# Mutating a minibinder against an Enterococcus carbohydrate deacetylase

The starting design is a 63-residue minibinder with two helices joined by a long loop, and its target is a carbohydrate deacetylase from Enterococcus. All structures and binding effects here are computed with a model rather than measured.

Target sequence: MTLIINADDFGLSKGQNYGIIDCFLNGVVTSTTLLSTGEAFNHACSLAKNNPKLDIGVHLSLDLGKPISDKQVIPSLLNNDYTFKRYDLEKNYIGVQPEEVYKEWRAQIEKVYAAGLTPSHIDSHHHIHMMLDVFPVYIQLAKEFQLAVRFHPRKWSAEQIQQFSPLLDDLVCADHFLNTFYATTIRPDFFADLQLKQESTYEMMCHPAYLDQWIMENSSYNIQRSIEAETLQHAQTLQYIQQQGIQLINFNQLKRH

Starting binder sequence: NRKRLETEIFVYKFGIERLERILAGEGYDDDESNPDEEEREAKRARLAELREELAAAEAELAQ

Predicted starting complex, target first:
Amino acid sequence: MTLIINADDFGLSKGQNYGIIDCFLNGVVTSTTLLSTGEAFNHACSLAKNNPKLDIGVHLSLDLGKPISDKQVIPSLLNNDYTFKRYDLEKNYIGVQPEEVYKEWRAQIEKVYAAGLTPSHIDSHHHIHMMLDVFPVYIQLAKEFQLAVRFHPRKWSAEQIQQFSPLLDDLVCADHFLNTFYATTIRPDFFADLQLKQESTYEMMCHPAYLDQWIMENSSYNIQRSIEAETLQHAQTLQYIQQQGIQLINFNQLKRH
Amino acid sequence: NRKRLETEIFVYKFGIERLERILAGEGYDDDESNPDEEEREAKRARLAELREELAAAEAELAQ
Repeated sequence: MTLIINADDFGLSKGQNYGIIDCFLNGVVTSTTLLSTGEAFNHACSLAKNNPKLDIGVHLSLDLGKPISDKQVIPSLLNNDYTFKRYDLEKNYIGVQPEEVYKEWRAQIEKVYAAGLTPSHIDSHHHIHMMLDVFPVYIQLAKEFQLAVRFHPRKWSAEQIQQFSPLLDDLVCADHFLNTFYATTIRPDFFADLQLKQESTYEMMCHPAYLDQWIMENSSYNIQRSIEAETLQHAQTLQYIQQQGIQLINFNQLKRH
Repeated sequence: NRKRLETEIFVYKFGIERLERILAGEGYDDDESNPDEEEREAKRARLAELREELAAAEAELAQ
């Protein structure tokens, strides 16, 4: 059984970036996804170039910060103050214009390429890519750029799964996605009882960081990021993963299958 | 570039199909399937715009 440990929010802040790099170099993080809209995007790109073995993807956003595109290109996605709108993610759709999502998300991906990086995969902030009026755009961008994808059909009906899951047929993704390493479970003993299925591939999200002023002022998930960073570098965490026969991989390795 | 145009054509077709389903009362749920008349007029206008965008992208790909 294989596991990708993906650190989300690369580029959010400098403390986020340093935490992710240390969890890659000294811990169990195998992949990360980079926010093109993040305040520390340029700092993250510099760190990535100094660590070329770190597997980098794009963390797409429709609800964090400001867009890459000009307001006149994507007016339906924006508030009057040029920030992204907020959406009700409890439904399976958010009422977006798919062509505006395409233009903005293409620009977010292209910004990573323009920085001199070659991303291997995509996911999105708050899993907004799983909304039914967004998902086909997300998939077509993955095909256009030859990227692996995160897939987590949390609230899809059986009819929706039948309608939309065939879009994945030519794309690489893990067999399962784990969102369970979060908030109250972020300690080494989480890894003692994973109970992963044999011969399956897993992706697990995490959000490790060293705290800085930006995180403390702008995220309610703050101290927890530092606990994640300690846990993901803890010798017991690696020991538990090894004892269960779990092989850590990244998306470049997954794509070669 | 051909891959970009192929993606744009897919996205325009997807947007057109969604608007056609919404206007026919076949949206993803009851809220999406029951727009009022002002919303319907806006969606018909958007549908016409997307059909023009699709035709332009298809013409460019054929060159």

Helix 1 makes most of the contact. Its F10, V11 and F14 cover a largely nonpolar target patch formed by P98, Y102, P136 and V137. Binder T7 and E8 also rest on Y102, while R4 lies against target R106 and R18 against target D133.

In the binder's loop, Y28, D29 and E32 gather around target Y93, and D31 forms a salt bridge with target K91. From helix 2, R46 and L50 meet target E99.

## Round 1: K3R/T7A/Y28E

With K3R/T7A/Y28E, predicted binding rises. Binder K3 only grazes the target, whereas R3 hydrogen-bonds to Q146 and the backbone of E144, plausibly helped by arginine's reach and extra donors. A7 gives up threonine's hydrogen bond to E144 but still packs on target Y102 and Q140. E28 loses most of tyrosine's contact with target Y93 and L132.

Binder R4, F10 and V11 also gain contacts, suggesting that helix 1 settles more snugly. No mutation can be credited alone, and all three carry forward.

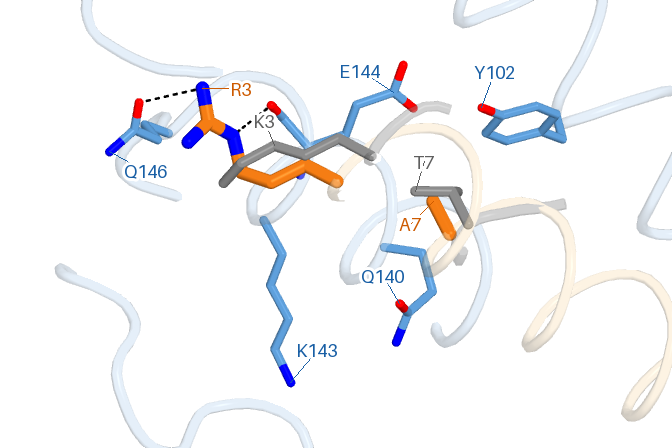
T7A and K3R, with old side chains in gray and new ones in orange, beside target Y102, Q140, E144 and Q146 in blue. In every panel, a dashed line is a polar contact in that particular model; the text goes by what most predictions agree on, which may be fewer bonds.

## Round 2: D31W/R46H

D31W/R46H leaves the predicted hold on the target far looser than in the best design so far, and the model cannot place the variant reliably. Binder D31 pairs with target K91, and R46 with target E99 and E100. Tryptophan is uncharged and histidine is short and usually neutral, so lost charge pairing is a reasonable explanation. Neither is kept.

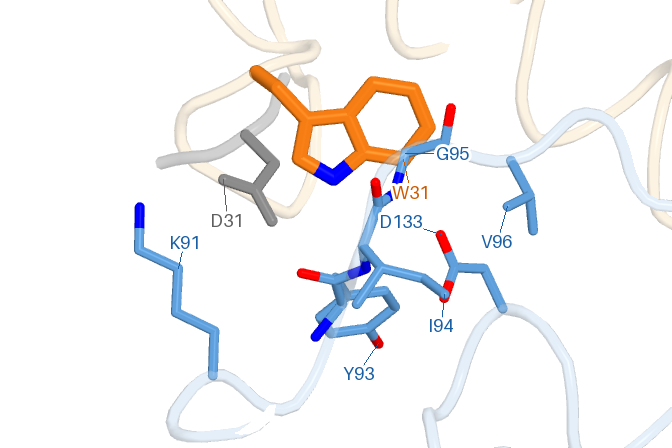
D31W near target K91 and Y93, with the variant laid onto the earlier design's pose.

## Round 3: R4L/E53K

For predicted binding, R4L/E53K is strongly detrimental, and no dependable pose emerges. Binder R4 sits close to the like charge of target R106, so leucine might seem a relief. Yet R4 also packs against R106 and E144, which a shorter, nonpolar side chain may do poorly. E53 has no lasting target contact, and its share in the result is unknown. Both mutations are dropped.

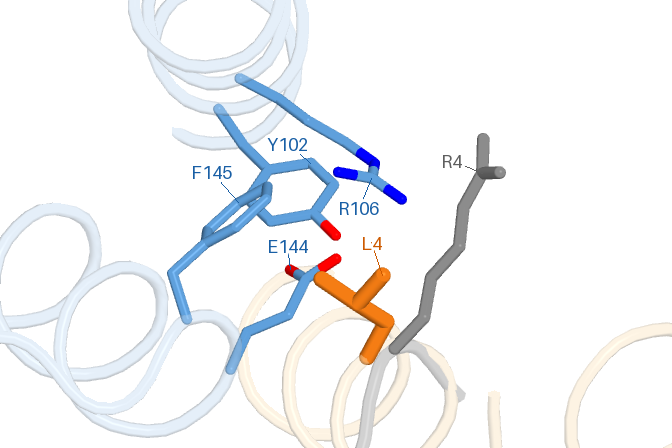
R4L near target Y102, R106 and E144, with the variant superimposed on the earlier pose.

## Round 4: D29N/D30P

The modelled consequence of D29N/D30P is strengthened binding. Binder D29 brushes target Y93, and N29 extends that light contact to I94 and G95. P30 loses aspartate's faint contact with target K91, and R46 stops packing on Q97.

These contacts do not explain the gain. Proline may stiffen the loop, or removing negative charges may ease repulsion within this acidic stretch. Both mutations carry forward.

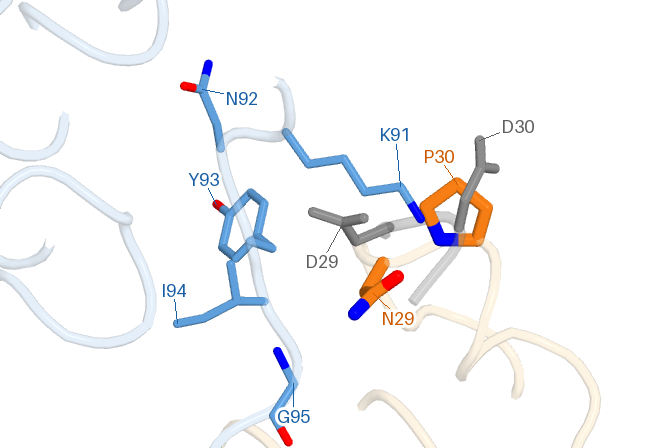
D29N and D30P beside target K91, Y93, I94 and G95.

## Round 5: A7V/R18N/E28Y

Following A7V/R18N/E28Y, the complex shows impaired binding in the model. Binder V7 touches the same residues as A7, but N18 loses arginine's salt bridge to target D133. E28, which in the best design so far hydrogen-bonds to target Y93, becomes a tyrosine that only packs there.

R3 also loses its backbone hydrogen bond to E144, and V11 its contact with V137. The bulkier valine may nudge helix 1, though the causes cannot be separated. The variant is set aside.

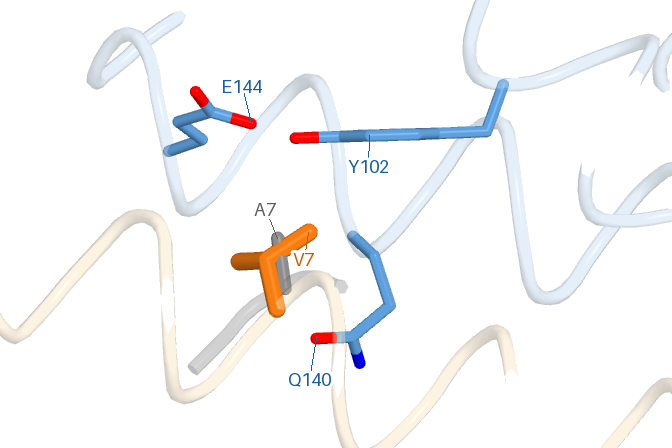
A7V against target Y102, Q140 and E144.

## Round 6: G15V/R18Y

The G15V/R18Y variant is predicted to bind far worse than the best design so far. Binder V15 packs on target P98, which glycine only skims, but Y18 loses D133 and finds no steady partner. The F10–P136 and V11–Q140 contacts disappear, as does the D31–K91 salt bridge. Extra bulk at position 15 may wedge the helix away, so a new contact need not mean a better fit. Neither mutation stays.

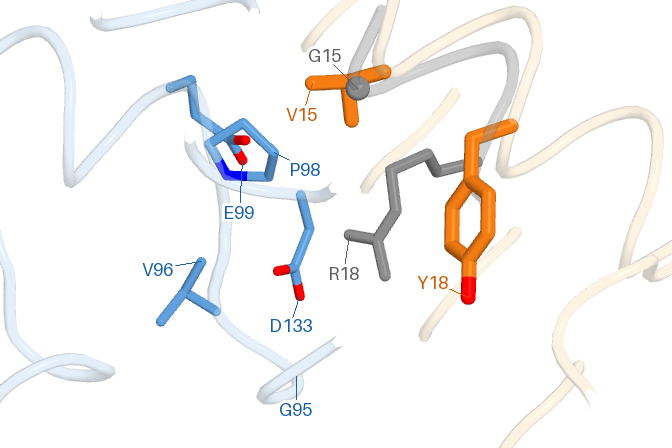
R18Y and G15V near target P98, E99 and D133.

## Round 7: R3Y/E8M/V11Y

With R3Y/E8M/V11Y, computed binding drops steeply and the binder's placement becomes uncertain. Binder V11 nestles among target P98, E99, Y102, V137 and Q140, where tyrosine probably lacks room. The variant also removes the arginine that bonds to target E144 and the glutamate resting on Y102, so crowding is only one candidate. All three are discarded.

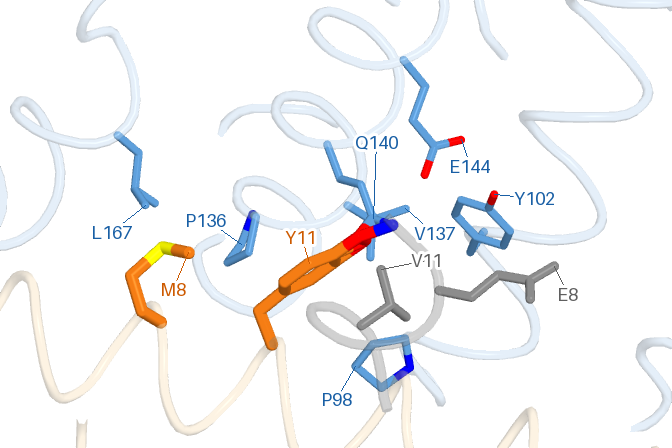
V11Y and E8M near target P98, Y102, V137 and Q140.

## Round 8: Y12L

Y12L leaves the predicted hold about as it was. Binder Y12 packs on target E99, while leucine hardly reaches it, and F10 loses contact with P136. This isolated change suggests that the aromatic ring is dispensable. With no clear gain, Y12 stays.

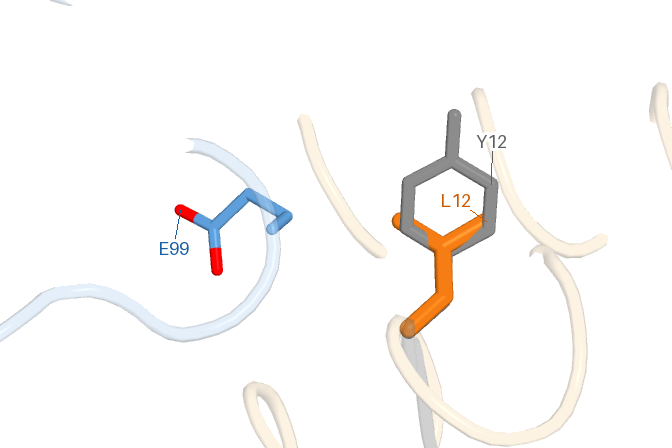
Y12L beside target E99.

## Round 9: D36T

For modelled binding, D36T is severely detrimental, leaving no trustworthy pose. Binder D36 lies in the loop without steady target contact, so the interface offers no explanation. Aspartate often caps helices or stabilizes turns, and it may help organize the binder here. D36 is retained.

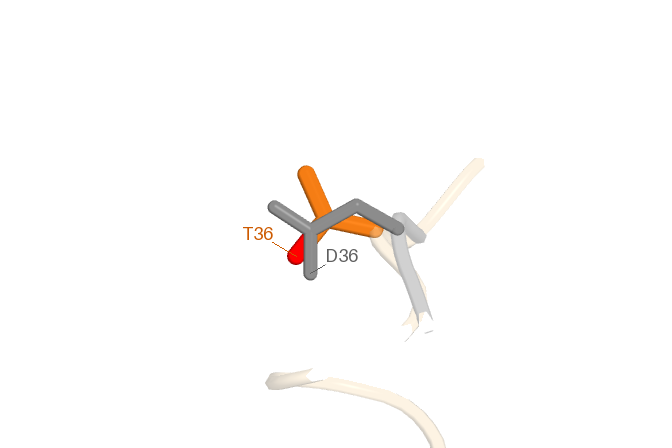
D36T, with the variant laid onto the earlier pose and no target residue close enough to draw.

## Round 10: E8R/R18Q/L50K

The predicted consequence of E8R/R18Q/L50K is greatly weakened binding. Binder R8 still packs on target Y102, and K50 adds a salt bridge to target E99. However, Q18 loses D133, E28 loses Y93, and D31 no longer pairs with K91. The new charge pair apparently cannot offset the other changes, including the loop's lost grip. None carries forward.

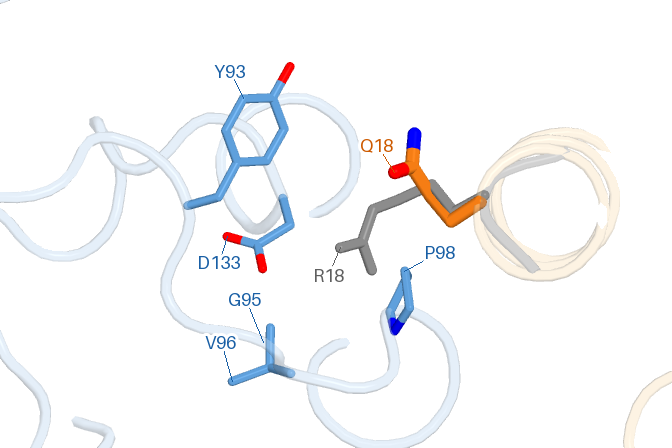
R18Q near target Y93, P98 and D133.

## Round 11: E8F/N29D

Following E8F/N29D, computed binding is badly impaired, with no reliable arrangement of the complex. Phenylalanine might be expected to stack on target Y102, but it removes the charge of binder E8 in the neighborhood of target R106. N29D restores a negative charge to the acidic loop near target Y93. Either could be responsible, and both are dropped.

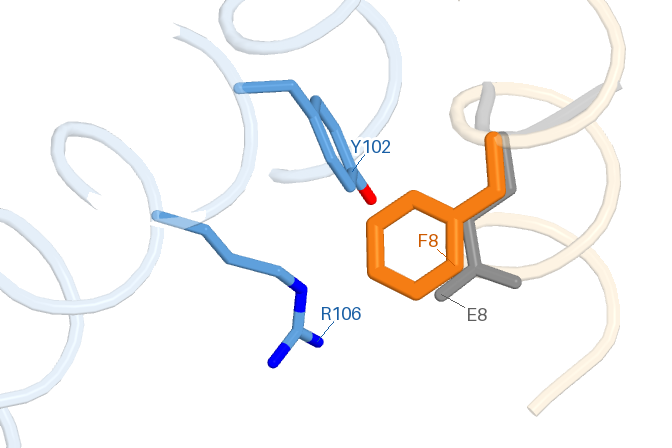
E8F near target Y102 and R106, with the variant overlaid on the earlier pose.

## Round 12: R18M/E28V

The model judges R18M/E28V roughly equivalent in binding to the best design so far. Binder M18 trades the D133 salt bridge for packing on target P98 and D133, while V28 loses the hydrogen bond to Y93.

Neither polar interaction therefore seems essential, which cautions against blaming earlier losses on them alone. Methionine's long, flexible chain may substitute for arginine's nonpolar stem. R18 and E28 remain.

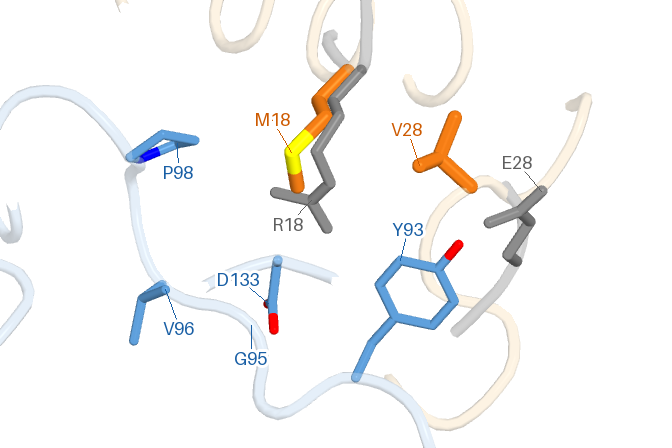
R18M and E28V near target Y93, P98 and D133.

## Round 13: R3Q/E28A/E32D

With R3Q/E28A/E32D, predicted binding drops. Binder Q3 loses arginine's hydrogen bond to the backbone of target E144, and R4 stops packing on that residue. A28 touches target Y93 without hydrogen bonding, and D32 loses a marginal contact with G95. Since round 12 tolerates losing the Y93 bond, position 3 is a plausible cause. The variant is not kept.

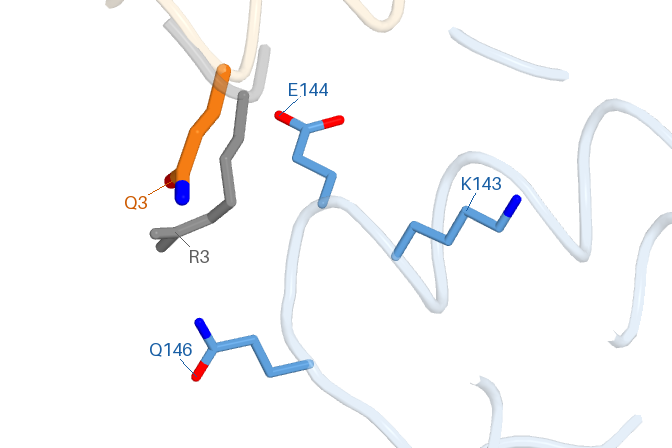
R3Q beside target K143, E144 and Q146.

## Round 14: E8L/E32D

E8L/E32D leaves the modelled hold far looser, and the pose is uncertain. Binder E32 only skims target G95, and round 13 retains a pose with E32D present. Suspicion thus falls on replacing E8 against target Y102. Every variant lacking this glutamate has fared very poorly, although always alongside other mutations. Both changes are dropped.

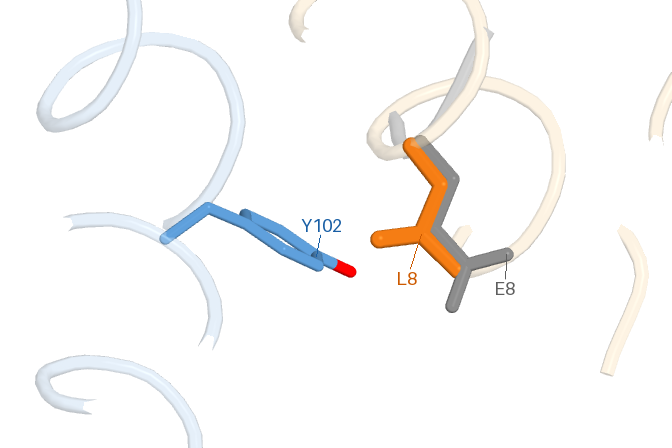
E8L beside target Y102, with the variant laid onto the earlier pose.

## Round 15: G27A

For predicted binding, G27A is beneficial. Neither glycine nor alanine makes steady target contact from this loop position, so contacts cannot account for the gain. Alanine restricts the backbone more and may favor the loop's bound shape. G27A carries forward.

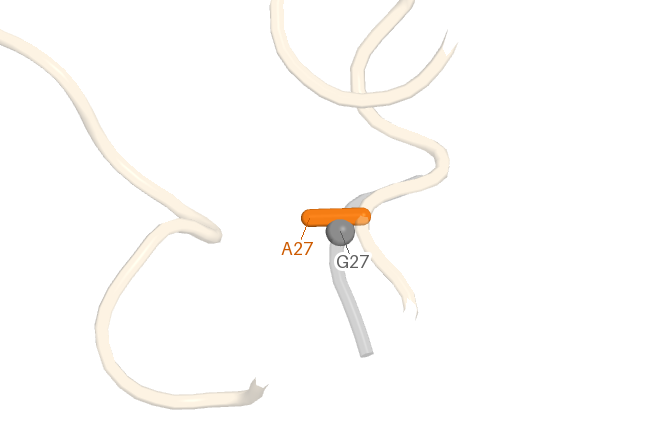
G27A, with no target residue near enough to be shown.

## Round 16: R3Q/E28M/D31N

The computed consequence of R3Q/E28M/D31N is much weaker binding. Binder Q3 again loses the backbone hydrogen bond to target E144, and M28 scarcely meets Y93. N31 still touches target K91 but cannot form a salt bridge. Weakening the helix and loop attachments together may explain the size of the loss. None is kept.

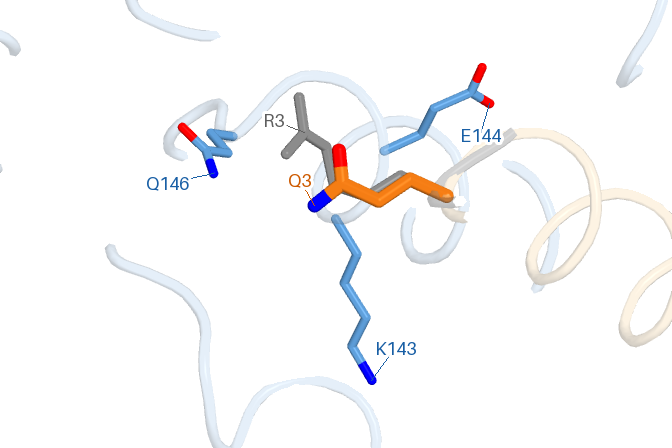
R3Q near target K143, E144 and Q146.

## The final design

The best design overall comes from round 15 and carries K3R/T7A/G27A/Y28E/D29N/D30P. It is predicted to bind far better than the start, with a confidently modelled interface.

Final binder sequence: NRRRLEAEIFVYKFGIERLERILAGEAENPDESNPDEEEREAKRARLAELREELAAAEAELAQ

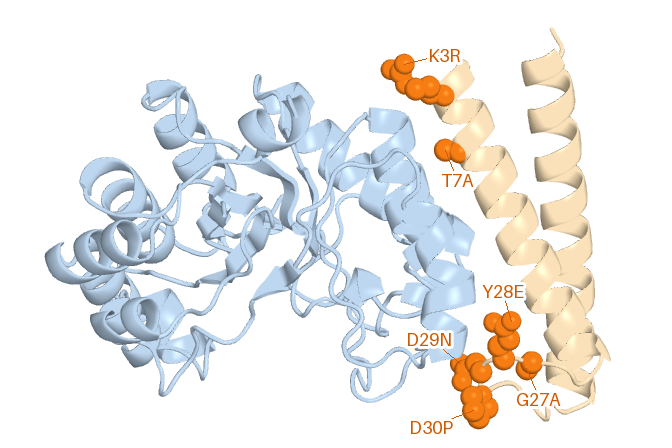
The final complex, with the target in pale blue, the binder in pale orange and side chains that differ from the start as orange spheres.

## What this target wants from a binder

The predictions favor a close-fitting helix over target P98, Y102, P136 and V137, with binder F10, V11 and F14 supplying the nonpolar core. Small residues at 7 and 15 and valine at 11 appear preferable to bulkier ones.

Around that core, they favor R3 reaching the backbone of target E144, R4 beside it, E8 on Y102, D31 paired with K91, and R46 paired with E99. These preferences come from combined mutations, so each is tentative. Position 12 tolerates leucine, and methionine at 18 is tolerated together with valine at 28.

In the loop, the predictions favor A27, the N29/P30 pair and D36, perhaps for their effect on its shape. They argue against crowding the helix face, stripping charges from its rim, or assuming that a residue away from the target is free to change.